Scientist: What surface does the antibody cover on this AlpA family phage regulatory protein from Burkholderiaceae? The target sequence is MLNAKKLGLEVFLRESQLLGERFVPFTKATLWRKVRDKSFPQPVKLSAGVTAWKLSDVQEWQRAQLAAAGAQ

The starting heavy and light variable domains are VH: QVQLQQPGAELVKPGASVKMSCKASGYTSDYVEYTWVKQRPGQGLEWIGDIMTFIGYINYNEKFKSKATLTVDTSSSTAYMQLRSLTSEDSAVYYCARYDILSDTDNTVSLYWGQGTSVTVSS VL: DIVLTQSPVSLAVSLGQRATISCRASESVLRYGVNLMYWYQQKPGQAPKLLIYRASNLQSGIPARFSGSGSRTDFTLTIHPVEADDVATYYCQQTAGTSPTFGGGTKLEIK

The predicted pose of the binder on its target:
Amino acid sequence: MLNAKKLGLEVFLRESQLLGERFVPFTKATLWRKVRDKSFPQPVKLSAGVTAWKLSDVQEWQRAQLAAAGAQ
Amino acid sequence: QVQLQQPGAELVKPGASVKMSCKASGYTSDYVEYTWVKQRPGQGLEWIGDIMTFIGYINYNEKFKSKATLTVDTSSSTAYMQLRSLTSEDSAVYYCARYDILSDTDNTVSLYWGQGTSVTVSS
Amino acid sequence: DIVLTQSPVSLAVSLGQRATISCRASESVLRYGVNLMYWYQQKPGQAPKLLIYRASNLQSGIPARFSGSGSRTDFTLTIHPVEADDVATYYCQQTAGTSPTFGGGTKLEIK
Repeated sequence: MLNAKKLGLEVFLRESQLLGERFVPFTKATLWRKVRDKSFPQPVKLSAGVTAWKLSDVQEWQRAQLAAAGAQ
Repeated sequence: QVQLQQPGAELVKPGASVKMSCKASGYTSDYVEYTWVKQRPGQGLEWIGDIMTFIGYINYNEKFKSKATLTVDTSSSTAYMQLRSLTSEDSAVYYCARYDILSDTDNTVSLYWGQGTSVTVSS
Repeated sequence: DIVLTQSPVSLAVSLGQRATISCRASESVLRYGVNLMYWYQQKPGQAPKLLIYRASNLQSGIPARFSGSGSRTDFTLTIHPVEADDVATYYCQQTAGTSPTFGGGTKLEIK
């Protein structure tokens, strides 16, 4: 977790961070297929050429996966 | 909205190659996937392959790896498929489709189809 | 490749009645809690039209009389009530395998 989250700020993850730091267990192609199919959060455009995911959206997705897996 | 234009028909000889286009109009986007589908007369749909040029990804159906080559010219928003070593088995309608991967709208998949190119292989 | 088997191959349904089309996959299409199964409508001389994505989600612009259900290997497209505009061939598609595949199609007619 970045220090920005401790300050109540949103954390943004670029594709390389999302995949490389294992927030999700996807290949690059799988990630973009899931965005295409609306089964993973849409990224936001922070500026021209900068596309990133909100950590809060990724965490919501992760929590939904745990619930669907029957987190008994 | 986005429209995909494909040539209506191609008449080709056995053993030749054909390169068909799929031109997108309406707007441009960096986050697109083109996919190609074959349909022989009176038969079902068969996936050929897809291409996401923004991540350098091309995925082919194993059955088509030696038959088809997929490319995209991003400056003209045009996808291409080349079929080589044509036989009568290649006579079919070939559809292109385009996903706009980033979408403003929840509860929809932004998918657009061309009307197909009818390829006839005859001697 | 994941093989999709549709049944029936064709059916005739009276206007206002229910049409039920089955698609069975040779292995599960469930991936990360999502069933990667899609339904298309195709009319003669036209490109396929997406009806249902991820097994049960109605595509924008598609009438609510179309619905999808099922999980893992067994999936159903339901049309109720059937209207004359629904005369078409219907295909299921999976995107869970290495290669997407389509079912063989089901032709719907009005009797």

Colleague: Mainly a helix bearing Trp32, Arg33, Lys34, Arg36 and Asp37, and the following loop with Lys38, Ser39 and Pro43. Binder residues carry H: or L: for heavy or light chain, target residues have no prefix, and numbering is sequential along each chain. The structures are computed, so every effect on binding is a prediction rather than a measurement.

Scientist: What does L:arginine 54 to aspartate do, in CDR-L2?

Colleague: It scores below the starting design, which remains our working design. L:Arg54 hydrogen bonds to the backbone of Asp37 and rests against Ser39. The variant has no reliable pose, but a short, acidic side chain plausibly cannot replace that bond.

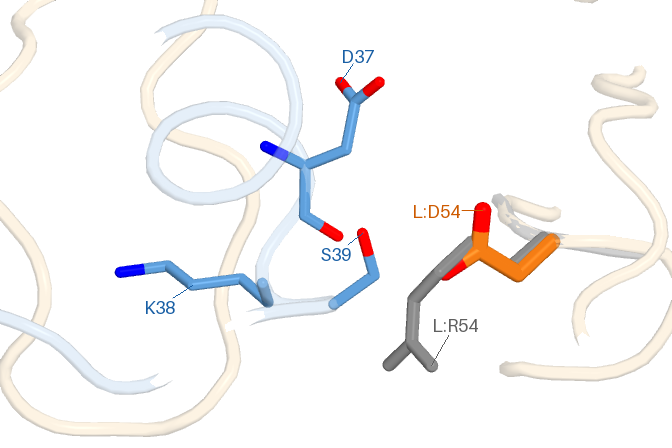
L:arginine 54 to aspartate overlaid on the earlier pose near Asp37, Lys38 and Ser39, with the old side chain gray, the new one orange and target residues blue. Here and below, any dashes link polar atoms that lie close in one sampled model; the text goes by what most predictions agree on, which may be fewer bonds.

Scientist: How about H:phenylalanine 54 to tryptophan with L:tyrosine 32 to glutamate?

Colleague: This is expected to be a much stronger binder, and becomes the working design. In CDR-H2, the larger ring keeps the contact with Trp32. In CDR-L1, tyrosine's packing against Pro25, Phe26 and Lys34 gives way to a salt bridge with Lys34 and contact with Ser39. Lys38 gains a salt bridge to H:Asp104 and a backbone hydrogen bond with H:Ile101, though L:Tyr38 loses its bond to Asp37. Better charge pairing may help, but neither edit can take sole credit.

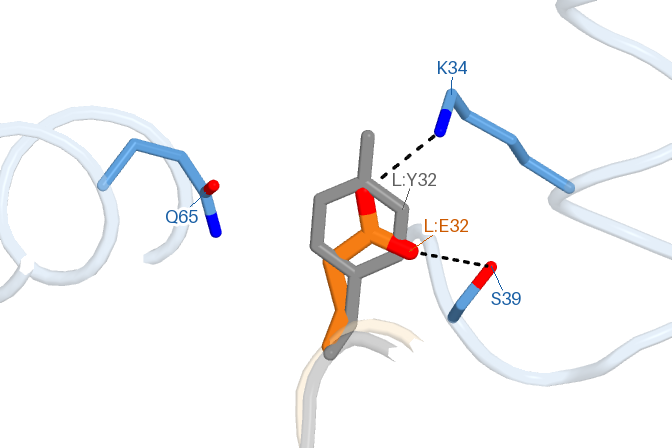
L:tyrosine 32 to glutamate near Lys34, Ser39 and Gln65, with the old binder overlaid on the new pose.

Scientist: And H:tryptophan 54 to tyrosine?

Colleague: The calculation strongly disfavors it and cannot place the binder with confidence. Tryptophan's broad ring lies against Trp32, and tyrosine offers less surface. Since the starting design docks with phenylalanine, the added hydroxyl may also matter. H:Trp54 stays.

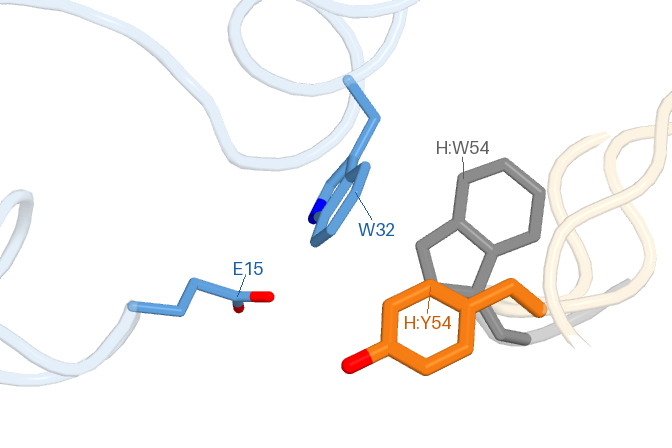
H:tryptophan 54 to tyrosine, with Glu15 and Trp32.

Scientist: What if we take H:aspartate 50 to asparagine and H:aspartate 104 to asparagine?

Colleague: That scores far below the working design, with no dependable pose. H:Asp50 only grazes Arg36, whereas H:Asp104 in CDR-H3 forms the salt bridge with Lys38. The amides keep the shape but remove two negative charges facing a basic surface, a likely cost that I cannot divide between them.

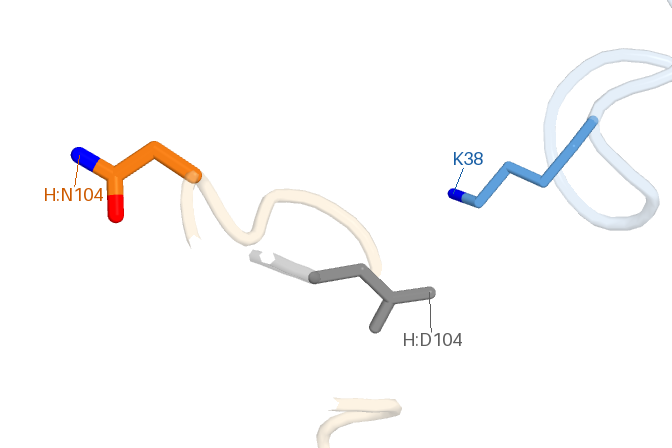
H:aspartate 104 to asparagine overlaid on the earlier pose beside Lys38.

Scientist: How does H:tyrosine 31 to arginine fare with H:tyrosine 57 to methionine?

Colleague: The pair is predicted to be highly deleterious, and its placement is uncertain. H:Tyr31 in CDR-H1 lies against Trp32 and hydrogen bonds to Thr51 on a target strand, while H:Tyr57 in CDR-H2 touches Ala29. Flexible arginine may poorly replace a ring that does both jobs, though methionine could contribute too.

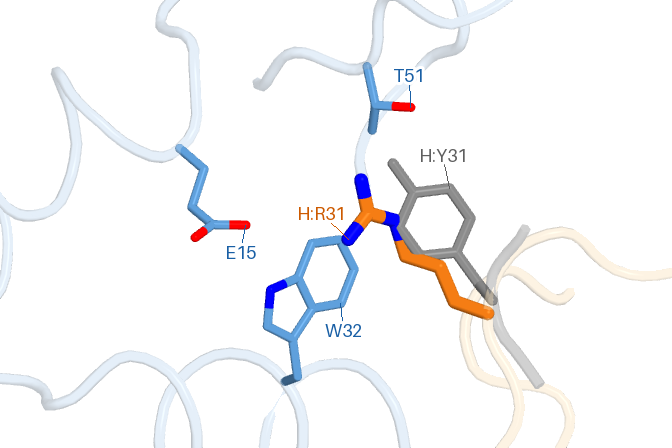
H:tyrosine 31 to arginine, with Glu15, Trp32 and Thr51.

Scientist: What about H:tyrosine 99 to proline with L:valine 34 to isoleucine?

Colleague: It is far inferior by the score, and no trustworthy complex emerges. H:Tyr99 sits against Arg36, and L:Val34 only skims Asp37 and Lys38. Proline restricts the backbone and might distort CDR-H3, but the isoleucine's effect is not isolated.

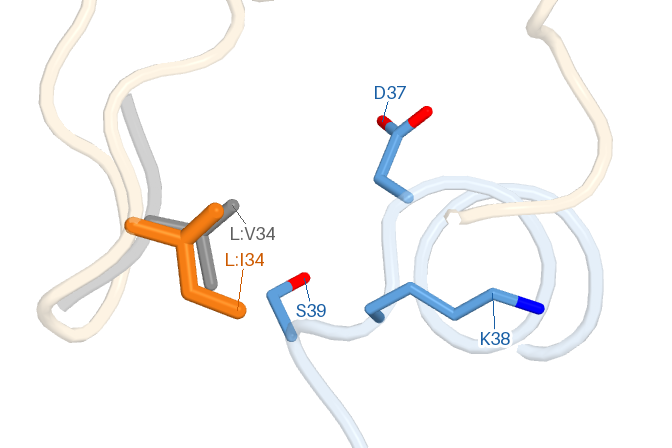
L:valine 34 to isoleucine overlaid on the earlier pose near Asp37, Lys38 and Ser39.

Scientist: And L:threonine 95 to valine, in CDR-L3?

Colleague: It is predicted to be neutral, so we keep threonine. These similarly shaped side chains both make only glancing contact with Arg36 and Asp37, suggesting that the hydroxyl contributes little.

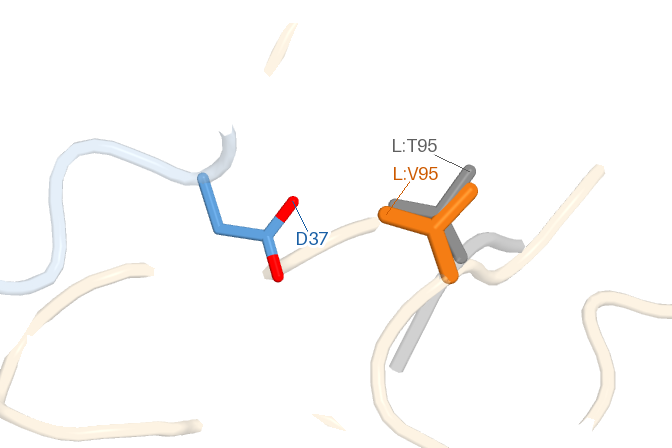
L:threonine 95 to valine beside Asp37.

Scientist: What happens with H:tyrosine 57 to aspartate?

Colleague: The calculation favors it, and it joins the working design. Aspartate keeps the Ala29 contact and adds a salt bridge with Arg33. Elsewhere, H:Tyr99 gains a hydrogen bond to Lys38, and L:Glu32 sits more closely against Lys34. This single edit suggests that an acid suits the spot beside Arg33 better than a ring.

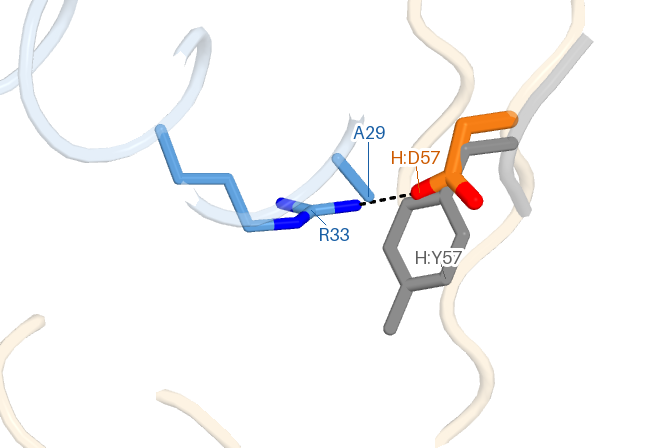
H:tyrosine 57 to aspartate, with Ala29 and Arg33.

Scientist: Suppose we combine H:leucine 102 to arginine with L:glutamate 32 to glycine?

Colleague: That is expected to be a much weaker binder. H:Leu102 in CDR-H3 rests on Pro43, whereas arginine merely brushes Gln42. Glycine gives up the Lys34 salt bridge and the packing against Ser39, Trp61 and Gln65. Losing either the nonpolar contact or the charge pair could account for the drop.

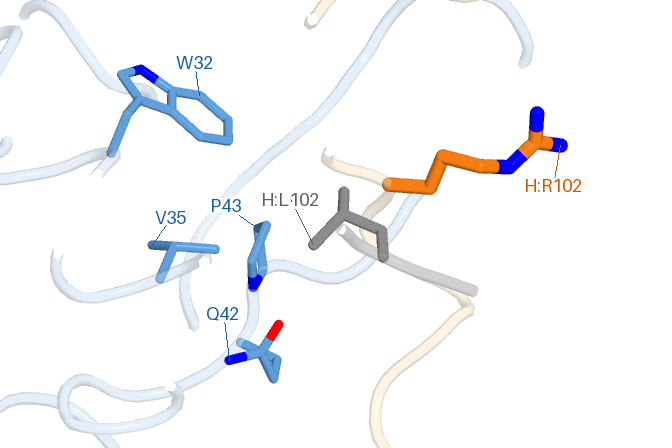
H:leucine 102 to arginine, with Trp32, Val35, Gln42 and Pro43.

Scientist: How about H:asparagine 59 to threonine and L:arginine 54 to tyrosine?

Colleague: It scores below the working design. In CDR-H2, threonine makes less contact with Arg33 than asparagine does. Tyrosine lies against Lys38 as arginine does, but Lys38 loses its hydrogen bonds with H:Tyr99 and H:Ile101 and its packing with H:Asp104. That loosening may be the cost, whichever edit causes it.

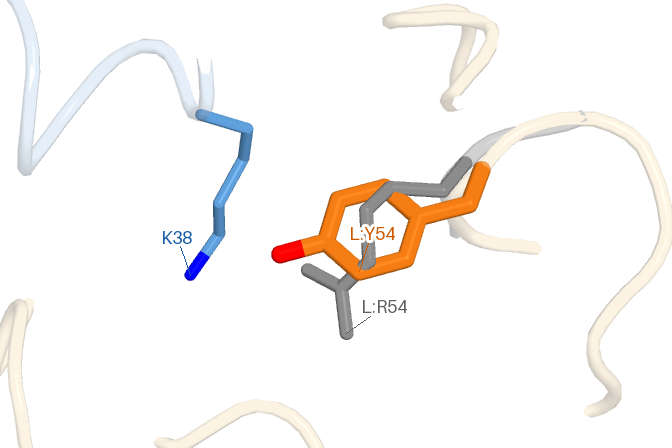
L:arginine 54 to tyrosine beside Lys38, with the old binder overlaid on the new pose.

Scientist: What of H:tyrosine 99 to tryptophan with H:leucine 102 to isoleucine?

Colleague: The pair is inferior by the score. Tryptophan keeps the Arg36 contact but drops the hydrogen bond to Lys38, while isoleucine touches Gln42 as well as Pro43. H:Ile101 gains Val35 but loses its bond with Lys38, and H:Ile55 slips off Trp32. The reshaped loop seems to give up more than it gains.

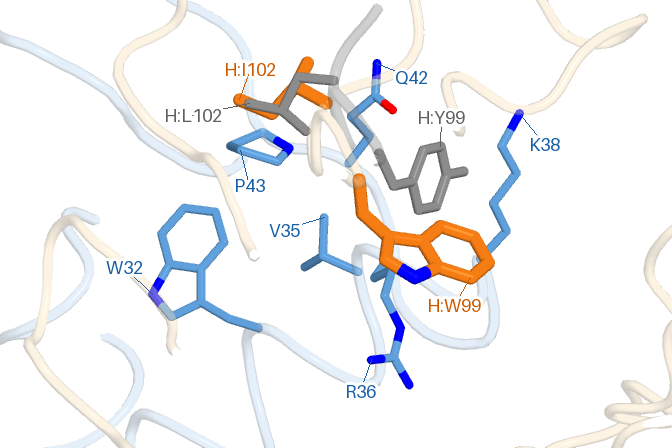
H:leucine 102 to isoleucine and H:tyrosine 99 to tryptophan, with Trp32, Val35, Arg36, Lys38, Gln42 and Pro43.

Scientist: And H:aspartate 50 to glutamate?

Colleague: It scores about level with the working design, so aspartate stays. The longer side chain turns faint contacts with Arg33 and Arg36 into salt bridges. Those arginines already have acidic partners in H:Asp57 and H:Glu33, which may be why more pairing adds little.

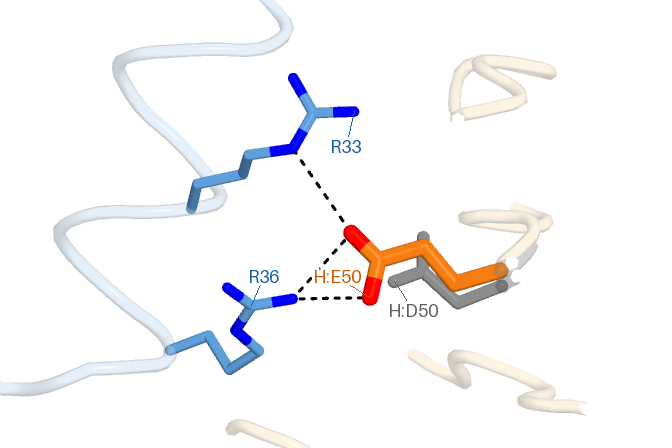
H:aspartate 50 to glutamate, with Arg33 and Arg36.

Scientist: What comes of H:tyrosine 31 to leucine with H:glutamate 33 to tyrosine?

Colleague: This design is heavily disfavored by the calculation, which finds no convincing pose. Leucine cannot make tyrosine's hydrogen bond to Thr51, and the incoming tyrosine cannot make glutamate's salt bridge with Arg36. Either loss in CDR-H1 could be responsible.

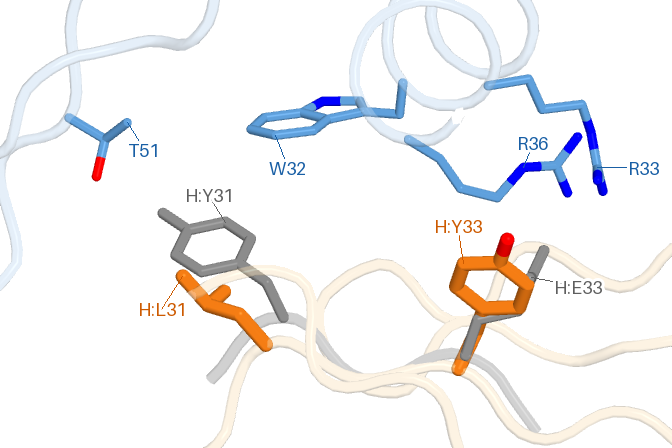
H:tyrosine 31 to leucine and H:glutamate 33 to tyrosine overlaid on the earlier pose, with Trp32, Arg33, Arg36 and Thr51.

Scientist: And H:leucine 102 to alanine with L:glutamate 32 to tyrosine?

Colleague: It is expected to be a far weaker binder, and its docking is unresolved. Alanine offers little surface for Pro43, and restoring the original tyrosine removes the charge that pairs with Lys34. These two positions again change together, so their shares are unknown.

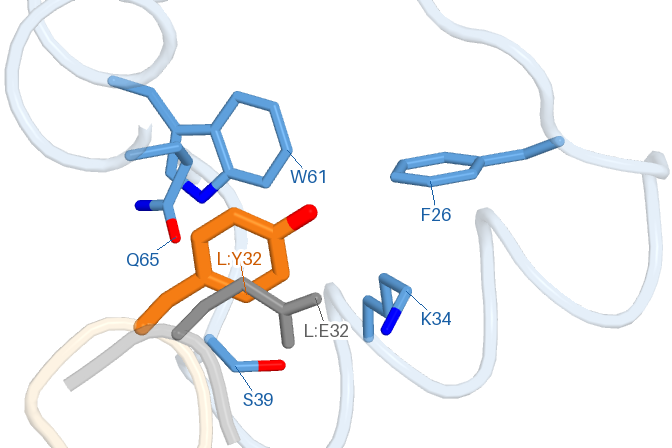
L:glutamate 32 to tyrosine overlaid on the earlier pose, with Phe26, Lys34, Ser39, Trp61 and Gln65.

Scientist: How does H:asparagine 59 to arginine do with H:tyrosine 99 to histidine?

Colleague: The pair is predicted to be beneficial, and both edits enter the working design. Arginine keeps the contact with Arg33 but brings positive charge close to it and Arg36. Histidine only grazes Arg36 and lacks tyrosine's bond to Lys38. H:Ile55 gains contact with Ala29, while H:Ile101 loses its Lys38 bond. These contacts do not explain the gain.

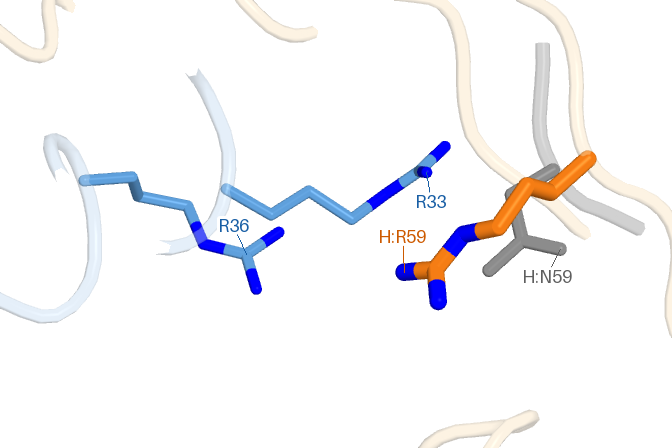
H:asparagine 59 to arginine, with Arg33 and Arg36.

Scientist: What about L:tyrosine 38 to arginine?

Colleague: It scores below the working design, so tyrosine stays. Tyrosine lightly touches Asp37, and arginine skims Arg36 and Asp37 without forming a salt bridge. L:Thr95 gains a hydrogen bond to Asp37, and H:His99 settles against Arg36. Unpaired positive charge might offset those gains, but the contacts give no clear reason.

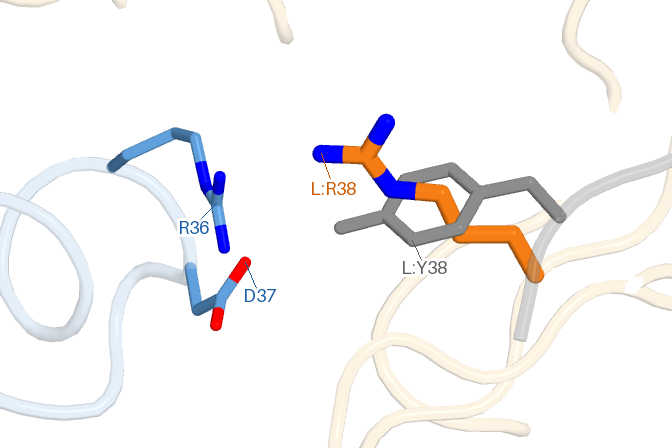
L:tyrosine 38 to arginine, with Arg36 and Asp37.

Scientist: And H:tyrosine 31 to aspartate with L:arginine 54 to aspartate?

Colleague: Together they are predicted to be severely deleterious, with no credible pose. The ring that meets Trp32 and Thr51 goes, as does the long side chain lying along Lys38. An acid near Lys38 might look attractive, but that light-chain edit also scores lower on its own in the starting design.

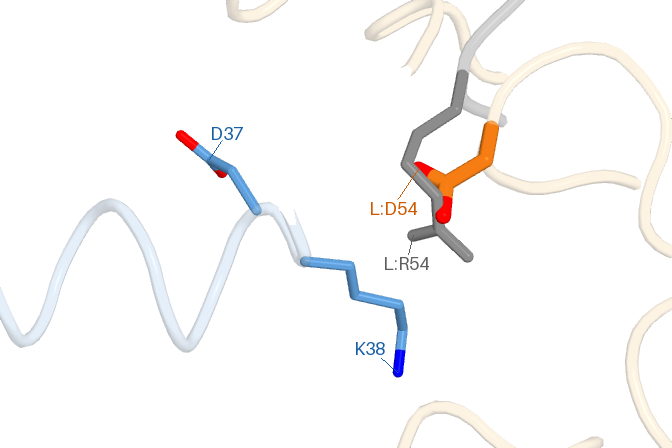
L:arginine 54 to aspartate, with Asp37 and Lys38.

Scientist: Which design comes out best overall?

Colleague: The one carrying H:Trp54, H:Asp57, H:Arg59, H:His99 and L:Glu32. It scores far above the start and has a confidently predicted interface. Its sequences are VH: QVQLQQPGAELVKPGASVKMSCKASGYTSDYVEYTWVKQRPGQGLEWIGDIMTWIGDIRYNEKFKSKATLTVDTSSSTAYMQLRSLTSEDSAVYYCARHDILSDTDNTVSLYWGQGTSVTVSS VL: DIVLTQSPVSLAVSLGQRATISCRASESVLREGVNLMYWYQQKPGQAPKLLIYRASNLQSGIPARFSGSGSRTDFTLTIHPVEADDVATYYCQQTAGTSPTFGGGTKLEIK

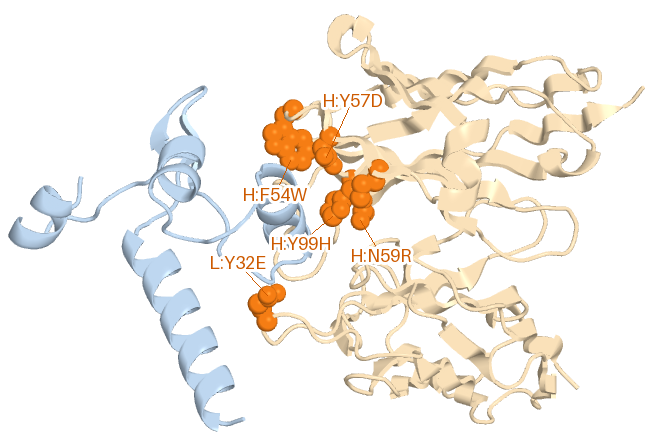
The whole final complex, with the target pale blue, the binder pale orange and side chains that differ from the start as orange spheres.

Scientist: So what does this target want from a binder?

Colleague: The predictions favor aromatic and nonpolar side chains around Trp32: H:Trp54, H:Ile55, H:Ile101, H:Leu102, which also covers Pro43, and H:Tyr31, which also bonds to Thr51. Around these they favor acids facing basic residues: H:Glu33 to Arg36, H:Asp57 to Arg33, H:Asp104 to Lys38 and L:Glu32 to Lys34. Much of that evidence comes from paired edits.

Charge alone is an incomplete guide, since H:Glu50 adds salt bridges without predicted gain, and the best design holds H:Arg59 and L:Arg54 near like charges. The predictions argue against removing the paired acids, replacing H:Tyr31 or H:Leu102, or introducing H:Tyr54, L:Asp54 or L:Arg38.